# Fitting a minibinder to tRNA pseudouridine synthase A

A protein surface that mixes oily side chains, charges and exposed backbone poses a chemical problem: a binder must cover the nonpolar parts while replacing the water it strips from the polar ones. The surface here belongs to bacterial tRNA pseudouridine synthase A, and the binder is a 68-residue helical miniprotein. All structures and changes in binding come from a computer model's assessment of predicted interfaces, not from measurement.

Target sequence: MKNFKLIIEYDGTDFNGWQIQKSGRTIQGALEAAVFQMTRQNIRVTASGRTDAGVHALGQTAHFRCKTRLTTDDFFSGLNSLLPADIVIHSCQPADESFHARYDAREKTYCYYILNRDLPAAIGRQYAWHIKNRLYVGAMQQAAEALVGTHDFSAFENTGSPRSDSIRTVSAARIMSDEHGPHLTFEITANGFLRYMVRNIVGTLVAVGRCKITPADFATIRDSLDRSQAAATAPPHGLFLVSVTY

Starting binder: MREPEEGQRSFAEIVQLAHRGEISREEALREVEALREFLAADASPKQRKKVERQAFMAEFFVENYGRR

Computed backbone of the complex, before any changes:
């Protein structure tokens, strides 16, 4: 029994998320079909974390276990030949038999991209949230400081329960912008994320940037443990899972 | 299609460093090009198209969201 660790890029635009569902294209479905075609075995491919419909990844990690004579080089080349153009295997490496992409993950990093200018983009529109009116980036940066540390993040979970499993540790959270460019990046690194957490955080940071709430209000919303106090969920197409560390 | 060697940055790593301003756009673009050429060396036409797409995405983020 060999264990294979994959690092995967995908454009999520035309996928109904990572997780196999009743209908629609999924990243997991495409991967498992390609592994089946190479091995004639029904093998589960397990990600570090599921990504929602329309969410992208630059560096998702997954693993699968298989009895096979195929090498990591065979899977690297073969999967890249079989998978659709919107999924790319960056790396296929051997892993310890006990390695688990989800349970062994220590931190994940997401980036969310915003194009803040009057005119939309034609090229690249599927990879950033276009926001027409000027955002007050300094206020957003100030608000994002409240994310760092260990907190109950249930205010940013769509189906949140204020249980112990809603506590997460964020090691970094920052808004970055170019001096004269309209491009904003939100980067967040944590030991784990709740369902929709990053997109709800971004939606609420944008409310700060629109001056609908203050940076102090952002911290109060976090502490409320009440999803209804946070803003609308940001669209998925701006969100990228960048990397997972082990 | 080749895998990155140990110590060689991935496209995602190059993009992150550029976002943080830890390397310049110019340096990041050079690294993206070098990685693209390395990965494509033995690539089939389909694999080459995937490598080109990876490089295009990395270049897009470096150019638009790089900080130096």
């Amino acid at each position: 029994m060999k264990n294979f660790k994959l690092i995967i890029e995908y454009d999520g635009t035309d996928f109904n998320g990572w997780q196999i569902q009743k209908s629609g294209r999924t990243i997991q479905g495409a991967l498992e079909a390609a592994v089946f075609q190479m091995t004639r075995q029904n093998i589960r491919v397990t990600a570090s974390g599921r990504t929602d419909a329309g969410v992208h990844a630059l560096g998702q990690t997954a693993h699968f276990r298989c009895k096979t004579r195929l090498t990591t080089d065979d899977f690297f080349s073969g999967l890249n030949s079989l998978l659709p153009a919107d999924i790319v295997i960056h790396s296929c490496q051997p892993a310890d038999e006990s390695f688990h992409a989800r349970y062994d993950a220590r931190e994940k990093t997401y980036c969310y991209y915003i194009l803040n200018r009057d005119l939309p983009a034609a090229i690249g529109r599927q990879y950033a949230w276009h926001i027409k009116n000027r955002l007050y980036v300094g206020a957003m940066q100030q608000a994002a400081e409240a994310l760092v540390g260990t907190h109950d993040f249930s205010a940013f979970e769509n189906t949140g329960s204020p249980r112990s499993d809603s506590i997460r540790t964020v090691s970094a959270a920052r808004i970055m912008s170019d001096e004269h460019g309209p491009h904003l990046t939100f980067e967040i690194t944590a030991n784990g994320f709740l369902r929709y957490m990053v997109r709800n955080i971004v939606g609420t940071l944008v409310a700060v940037g629109r001056c609908k709430i203050t940076p102090a209000d952002f911290a109060t919303i976090r502490d409320s443990l009440d999803r209804s106090q946070a803003a609308a969920t940001a669209p998925p197409h701006g969100l990228f899972l960048v990397s997972v560390t082990y | 299609m080749r895998e990155p060697e140990e110590g060689q940055r991935s496209f995602a790593e190059i993009v992150q460093l550029a976002h943080r301003g830890e390397i310049s756009r110019e340096e990041a673009l050079r690294e993206v090009e070098a990685l693209r050429e390395f990965l494509a060396a033995d690539a089939s036409p389909k694999q080459r198209k995937k490598v080109e797409r990876q490089a295009f995405m990395a270049e897009f983020f470096v150019e638009n969201y790089g900080r130096r």

Each variant is made from, and compared with, the current lead, initially the starting design.

## Helix 3 and the N-terminal loop

The first variant is M1S/Y65M. Binder M1 lies against target F76 and N80, while Y65, in helix 3, rests on target Y113, H183 and L184. The pair ranks far worse, and no reliable binding mode emerges. Lost nonpolar surface at either position could be responsible.

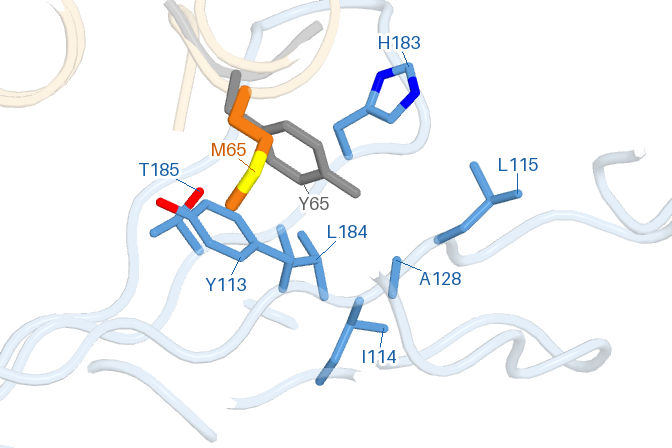
Y65M, laid onto the earlier design's pose near target Y113, H183 and L184, with the old side chain gray, the new one orange and target residues blue. Dashes in these pictures mark polar contacts in a single prediction; only those that persist from model to model count as bonds in the text.

In R2M/K50R, binder R2 only grazes target F76, whereas K50, in helix 3, hydrogen-bonds to the target backbone at N80, L83, P84 and I87. The variant underperforms in silico and cannot be placed with confidence. Arginine's broad, flat tip may fit poorly among carbonyls that suit lysine's compact ammonium group, though neither swap is tested alone.

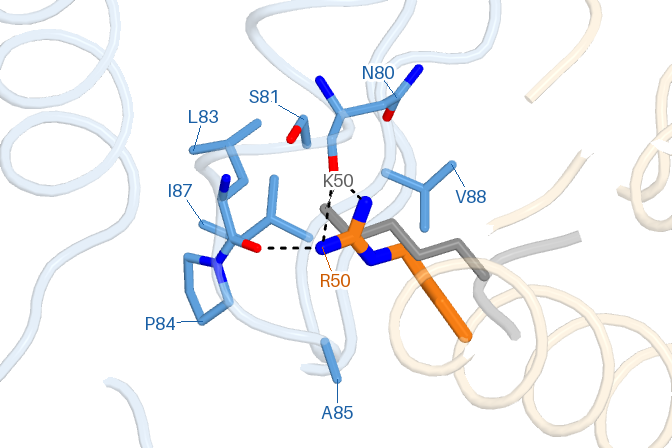
K50R beside target N80, L83, P84 and I87.

F61M replaces a helix 3 ring that sits against target Y113, Y127 and F240. The swap is predicted to be harmful and leaves the pose uncertain. Methionine is also hydrophobic, so this aromatic patch seems to ask for a particular shape as well.

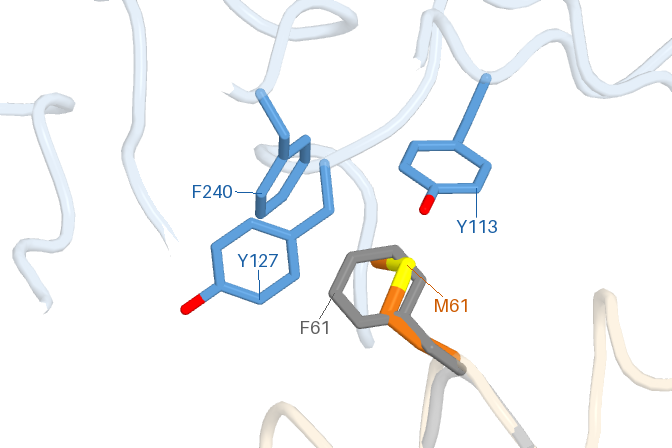
F61M with target Y113, Y127 and F240.

E3M changes a loop glutamate that touches target F76 and hydrogen-bonds to the C92 backbone, close to the like-charged D73. It outperforms the start in silico and becomes the current lead. The methionine lies along target D73, F76, S91 and C92, and binder P4 now reaches F76 and H90. Relief of charge repulsion and added nonpolar contact probably both contribute.

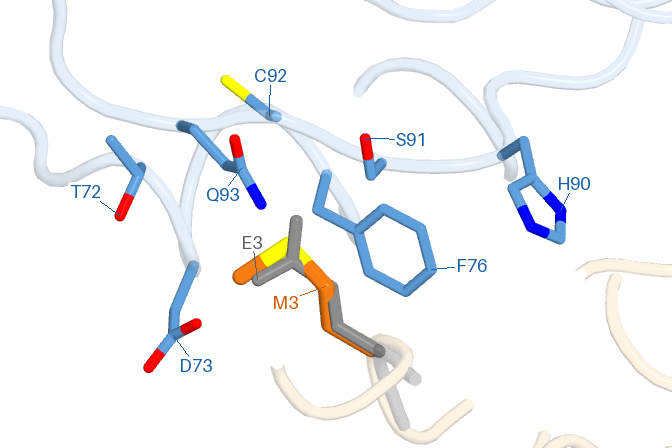
E3M among target D73, F76, S91 and C92.

Q54S shortens a helix 3 residue that, in the current lead, hydrogen-bonds to target E9 and presses against E9 and V88. The variant ranks far better and is carried forward. Serine keeps the hydrogen bond and gives up the packing. The contacts do not explain so large a gain, although a short side chain may relieve crowding and lose less freedom on binding.

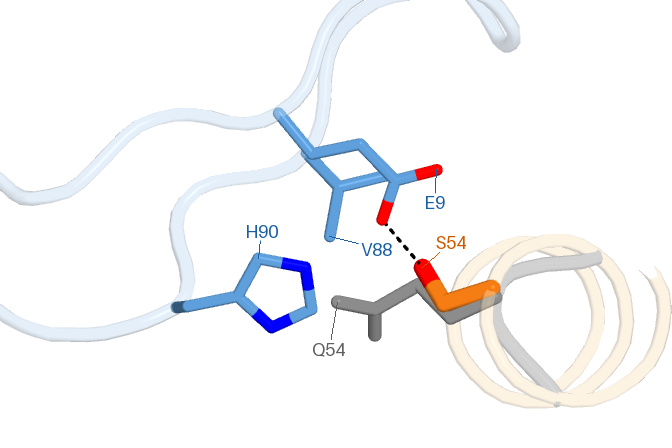
Q54S near target E9, V88 and H90.

## Helix 1 and the edges of the site

K46Q/R67W alters a helix 3 lysine bonded to the target backbone at S81 and L83, and a tail arginine that skims target S177 and D178. It ranks worse. Q46 finds no lasting partner, W67 makes only glancing contact, and binder R25 loses its salt bridge to target D178. The tryptophan apparently offers little in return for these polar losses.

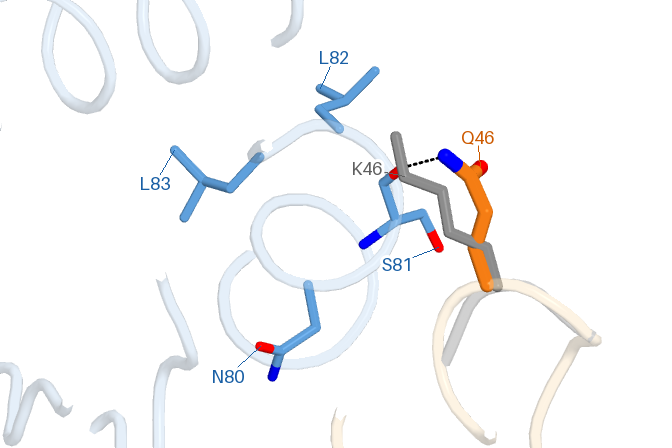
K46Q beside target N80, S81 and L83.

H19T removes a helix 1 histidine that hydrogen-bonds to target Y113 and touches M176 and T185. It is predicted to be harmless but no improvement, so H19 stays. Threonine retains the M176 and T185 contacts, and binder R67 picks up target M176 and S177. The bond to Y113 may be dispensable, or these gains may offset its loss.

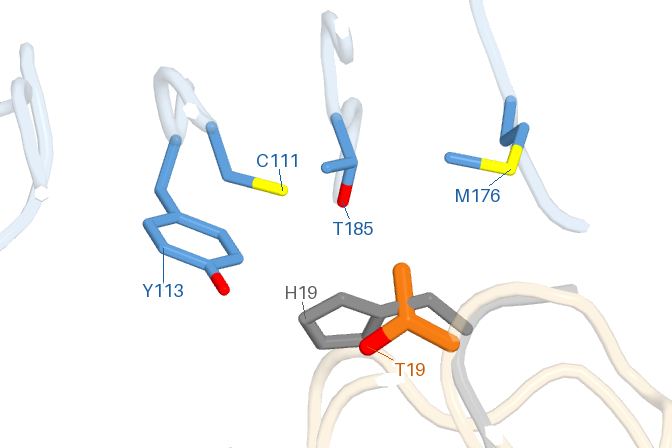
H19T with target Y113, M176 and T185.

A12W enlarges a helix 1 alanine that meets target L58. The variant underperforms by a wide margin in silico. Tryptophan reaches target L58, G59, V242 and S243, but binder H19 loses M176 and T185, and M3 loses S91. The bulky ring probably props the binder away from its other contacts.

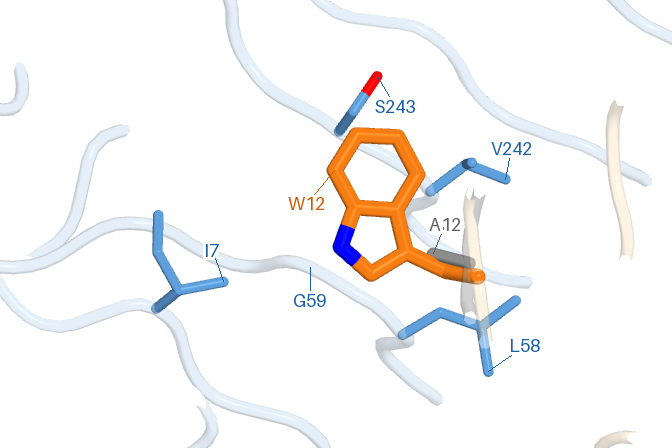
A12W near target L58, G59, V242 and S243.

## Contacts around target F76, N80 and Y113

M1W/K50N changes the binder methionine on target F76 and N80, and the lysine that bonds to the backbone from N80 to I87. The combination is predicted to be harmful. W1 lies against target F76, V88 and H90, while binder M3 loses D73, F76 and S91. N50 touches only target V88, presumably too short to reach the carbonyls. Either change could explain the result.

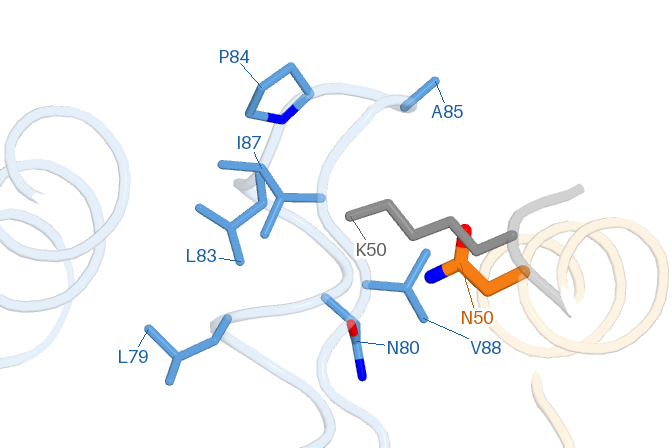
K50N with target N80, L83, P84, I87 and V88.

In R53M/Y65E, binder R53 gives up a salt bridge to target D11, and Y65 its seat on target Y113, I114, H183 and L184. The variant ranks far worse, with no dependable pose. Removing an ion pair and charging a largely nonpolar contact are both plausible causes.

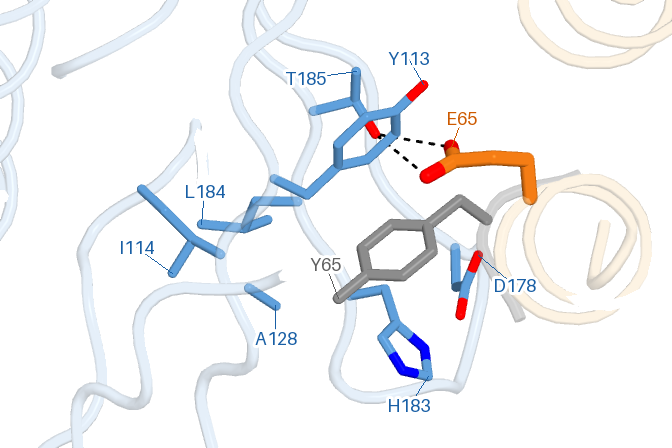
Y65E near target Y113, I114, H183 and L184.

M3Q/Q47I replaces the binder methionine along target D73, F76, S91 and C92, and a helix 3 glutamine hydrogen-bonded to target S77 and S81. It ranks about level with the current lead and is not kept. Q3 hydrogen-bonds to target D73, Q93 and the C92 backbone, while I47 only touches N80. Gains at one position may cancel losses at the other.

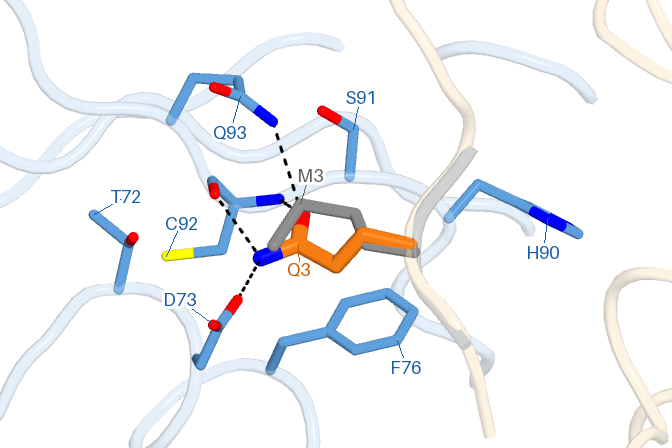
M3Q among target D73, F76, C92 and Q93.

R25L/K50Q removes the helix 2 salt bridge to target D178 and the lysine that caps the target carbonyls. It underperforms in silico. L25 makes no persistent contact, and Q50 keeps a backbone bond only to target N80. A neutral amide is likely a poor substitute for lysine here, but the lost salt bridge may matter too.

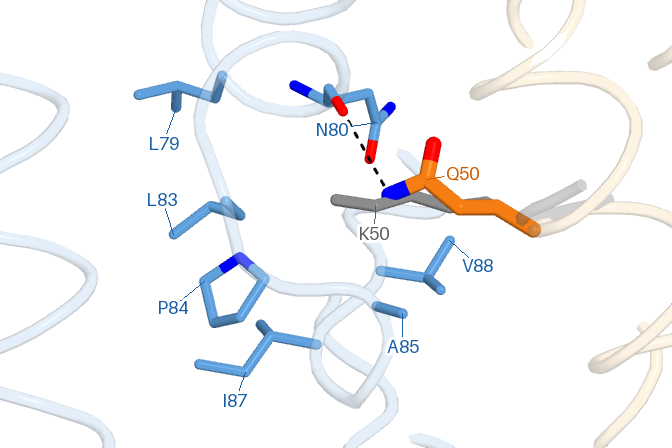
K50Q beside target N80, L83, P84 and I87.

P4D replaces the binder proline lying on target F76. The swap is predicted to be harmful. Aspartate makes no stable contact, and binder M3 slips off target D73 and F76. Proline's rigidity may hold the loop in place, and a carboxylate is an unsuitable partner for an aromatic face.

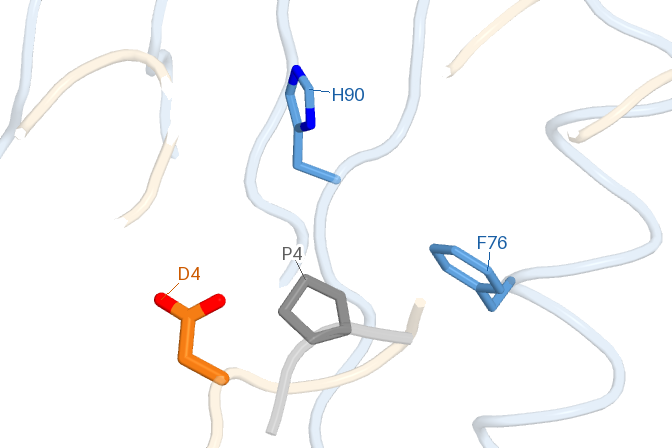
P4D near target F76 and H90.

## Helix 3 and the aromatic patch

K50S/F61N shortens both the binder lysine at the target carbonyls and the ring against target Y113, Y127 and F240. It ranks far worse. The binder shifts, with S50 bonding to the target backbone at A85 and N61 touching L58 and hydrogen-bonding to Y113. These small polar residues seem unable to hold the original arrangement, though their separate effects are unknown.

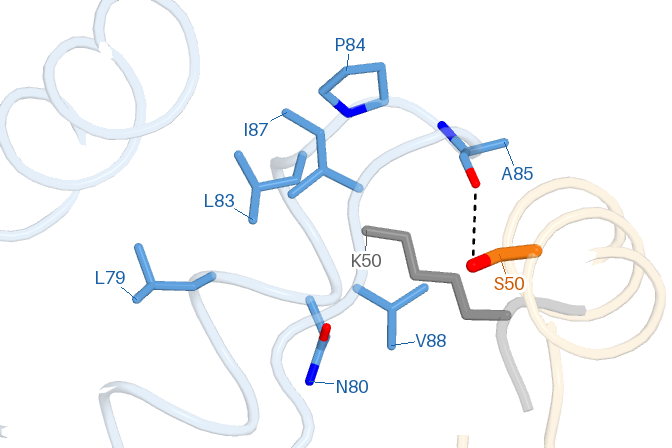
K50S with target N80, L83, A85 and I87.

Y65E, this time alone, replaces the binder tyrosine on target Y113, I114, H183 and L184. The variant underperforms badly in silico and has no trustworthy pose. This swap is therefore enough for a large loss without R53M, probably because the patch needs the ring's broad surface.

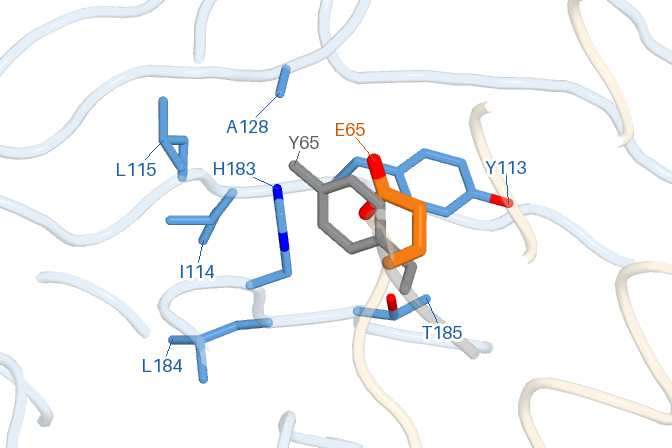
Y65E beside target Y113, I114, H183 and L184.

M57L/F61L changes binder residues a helical turn apart: M57 touches target Y127, and F61 touches Y113, Y127 and F240. The pair is predicted to be helpful and becomes the current lead. L57 now spans target L58, Y127 and F240, while L61 meets L58 and Y113. The branched leucines appear to share the patch, with L57 covering what position 61 vacates. That could explain the contrast with F61M, but neither leucine is tested alone.

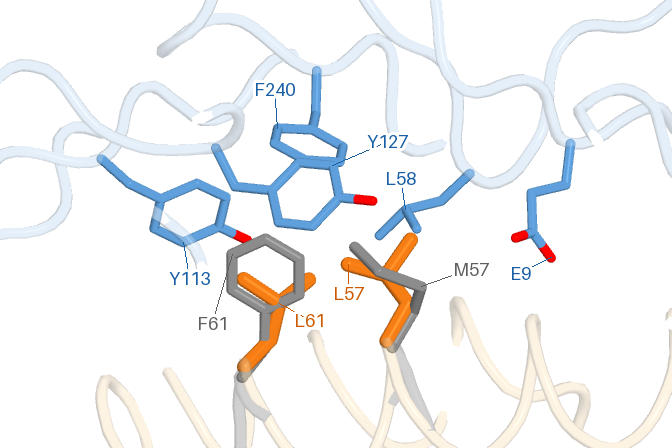
M57L/F61L with target L58, Y113, Y127 and F240.

L61Y/Y65R replaces the new binder leucine on target L58 and Y113, and the tyrosine that now also hydrogen-bonds to the target backbone at I114. It ranks far worse, and its placement is unresolved. A ring at 61 may crowd binder L57, or arginine may suit position 65 as poorly as glutamate does.

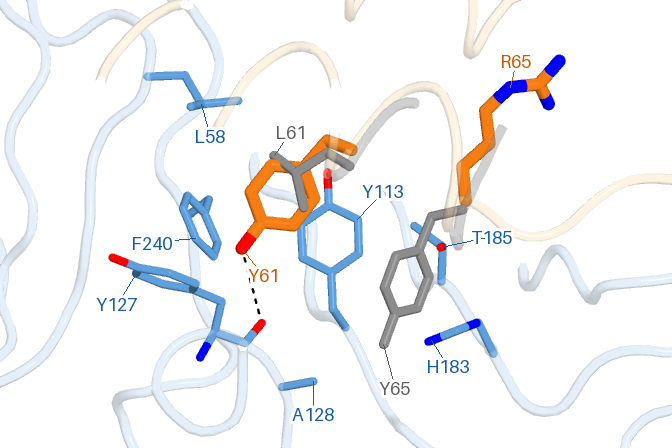
L61Y/Y65R near target L58, Y113, Y127 and H183.

## What the target asks of a binder

The best design carries E3M/Q54S/M57L/F61L. It ranks far better than the start, and its interface is predicted with confidence.

Final binder: MRMPEEGQRSFAEIVQLAHRGEISREEALREVEALREFLAADASPKQRKKVERSAFLAEFLVENYGRR

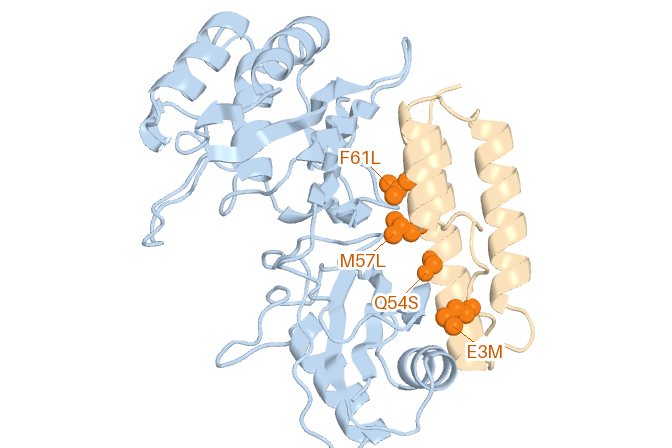
The final complex, with the target pale blue, the binder pale orange and side chains that differ from the start as orange spheres.

The predictions favor an interface carried mainly by binder helix 3. Leucines at 57 and 61 together cover target L58, Y113, Y127 and F240, tyrosine at 65 lies against Y113, I114, H183 and L184, and a small serine at 54 bonds to E9. Lysine at 50 suits the target carbonyls from N80 to I87: every variant replacing it ranks worse, although each also carries another swap.

In the binder's N-terminal loop, the predictions favor an uncharged residue such as methionine at 3, near target D73, and proline at 4, against F76. They argue against acidic side chains at binder positions 3, 4 and 65, and against bulk at 12, where alanine fits closely against target L58.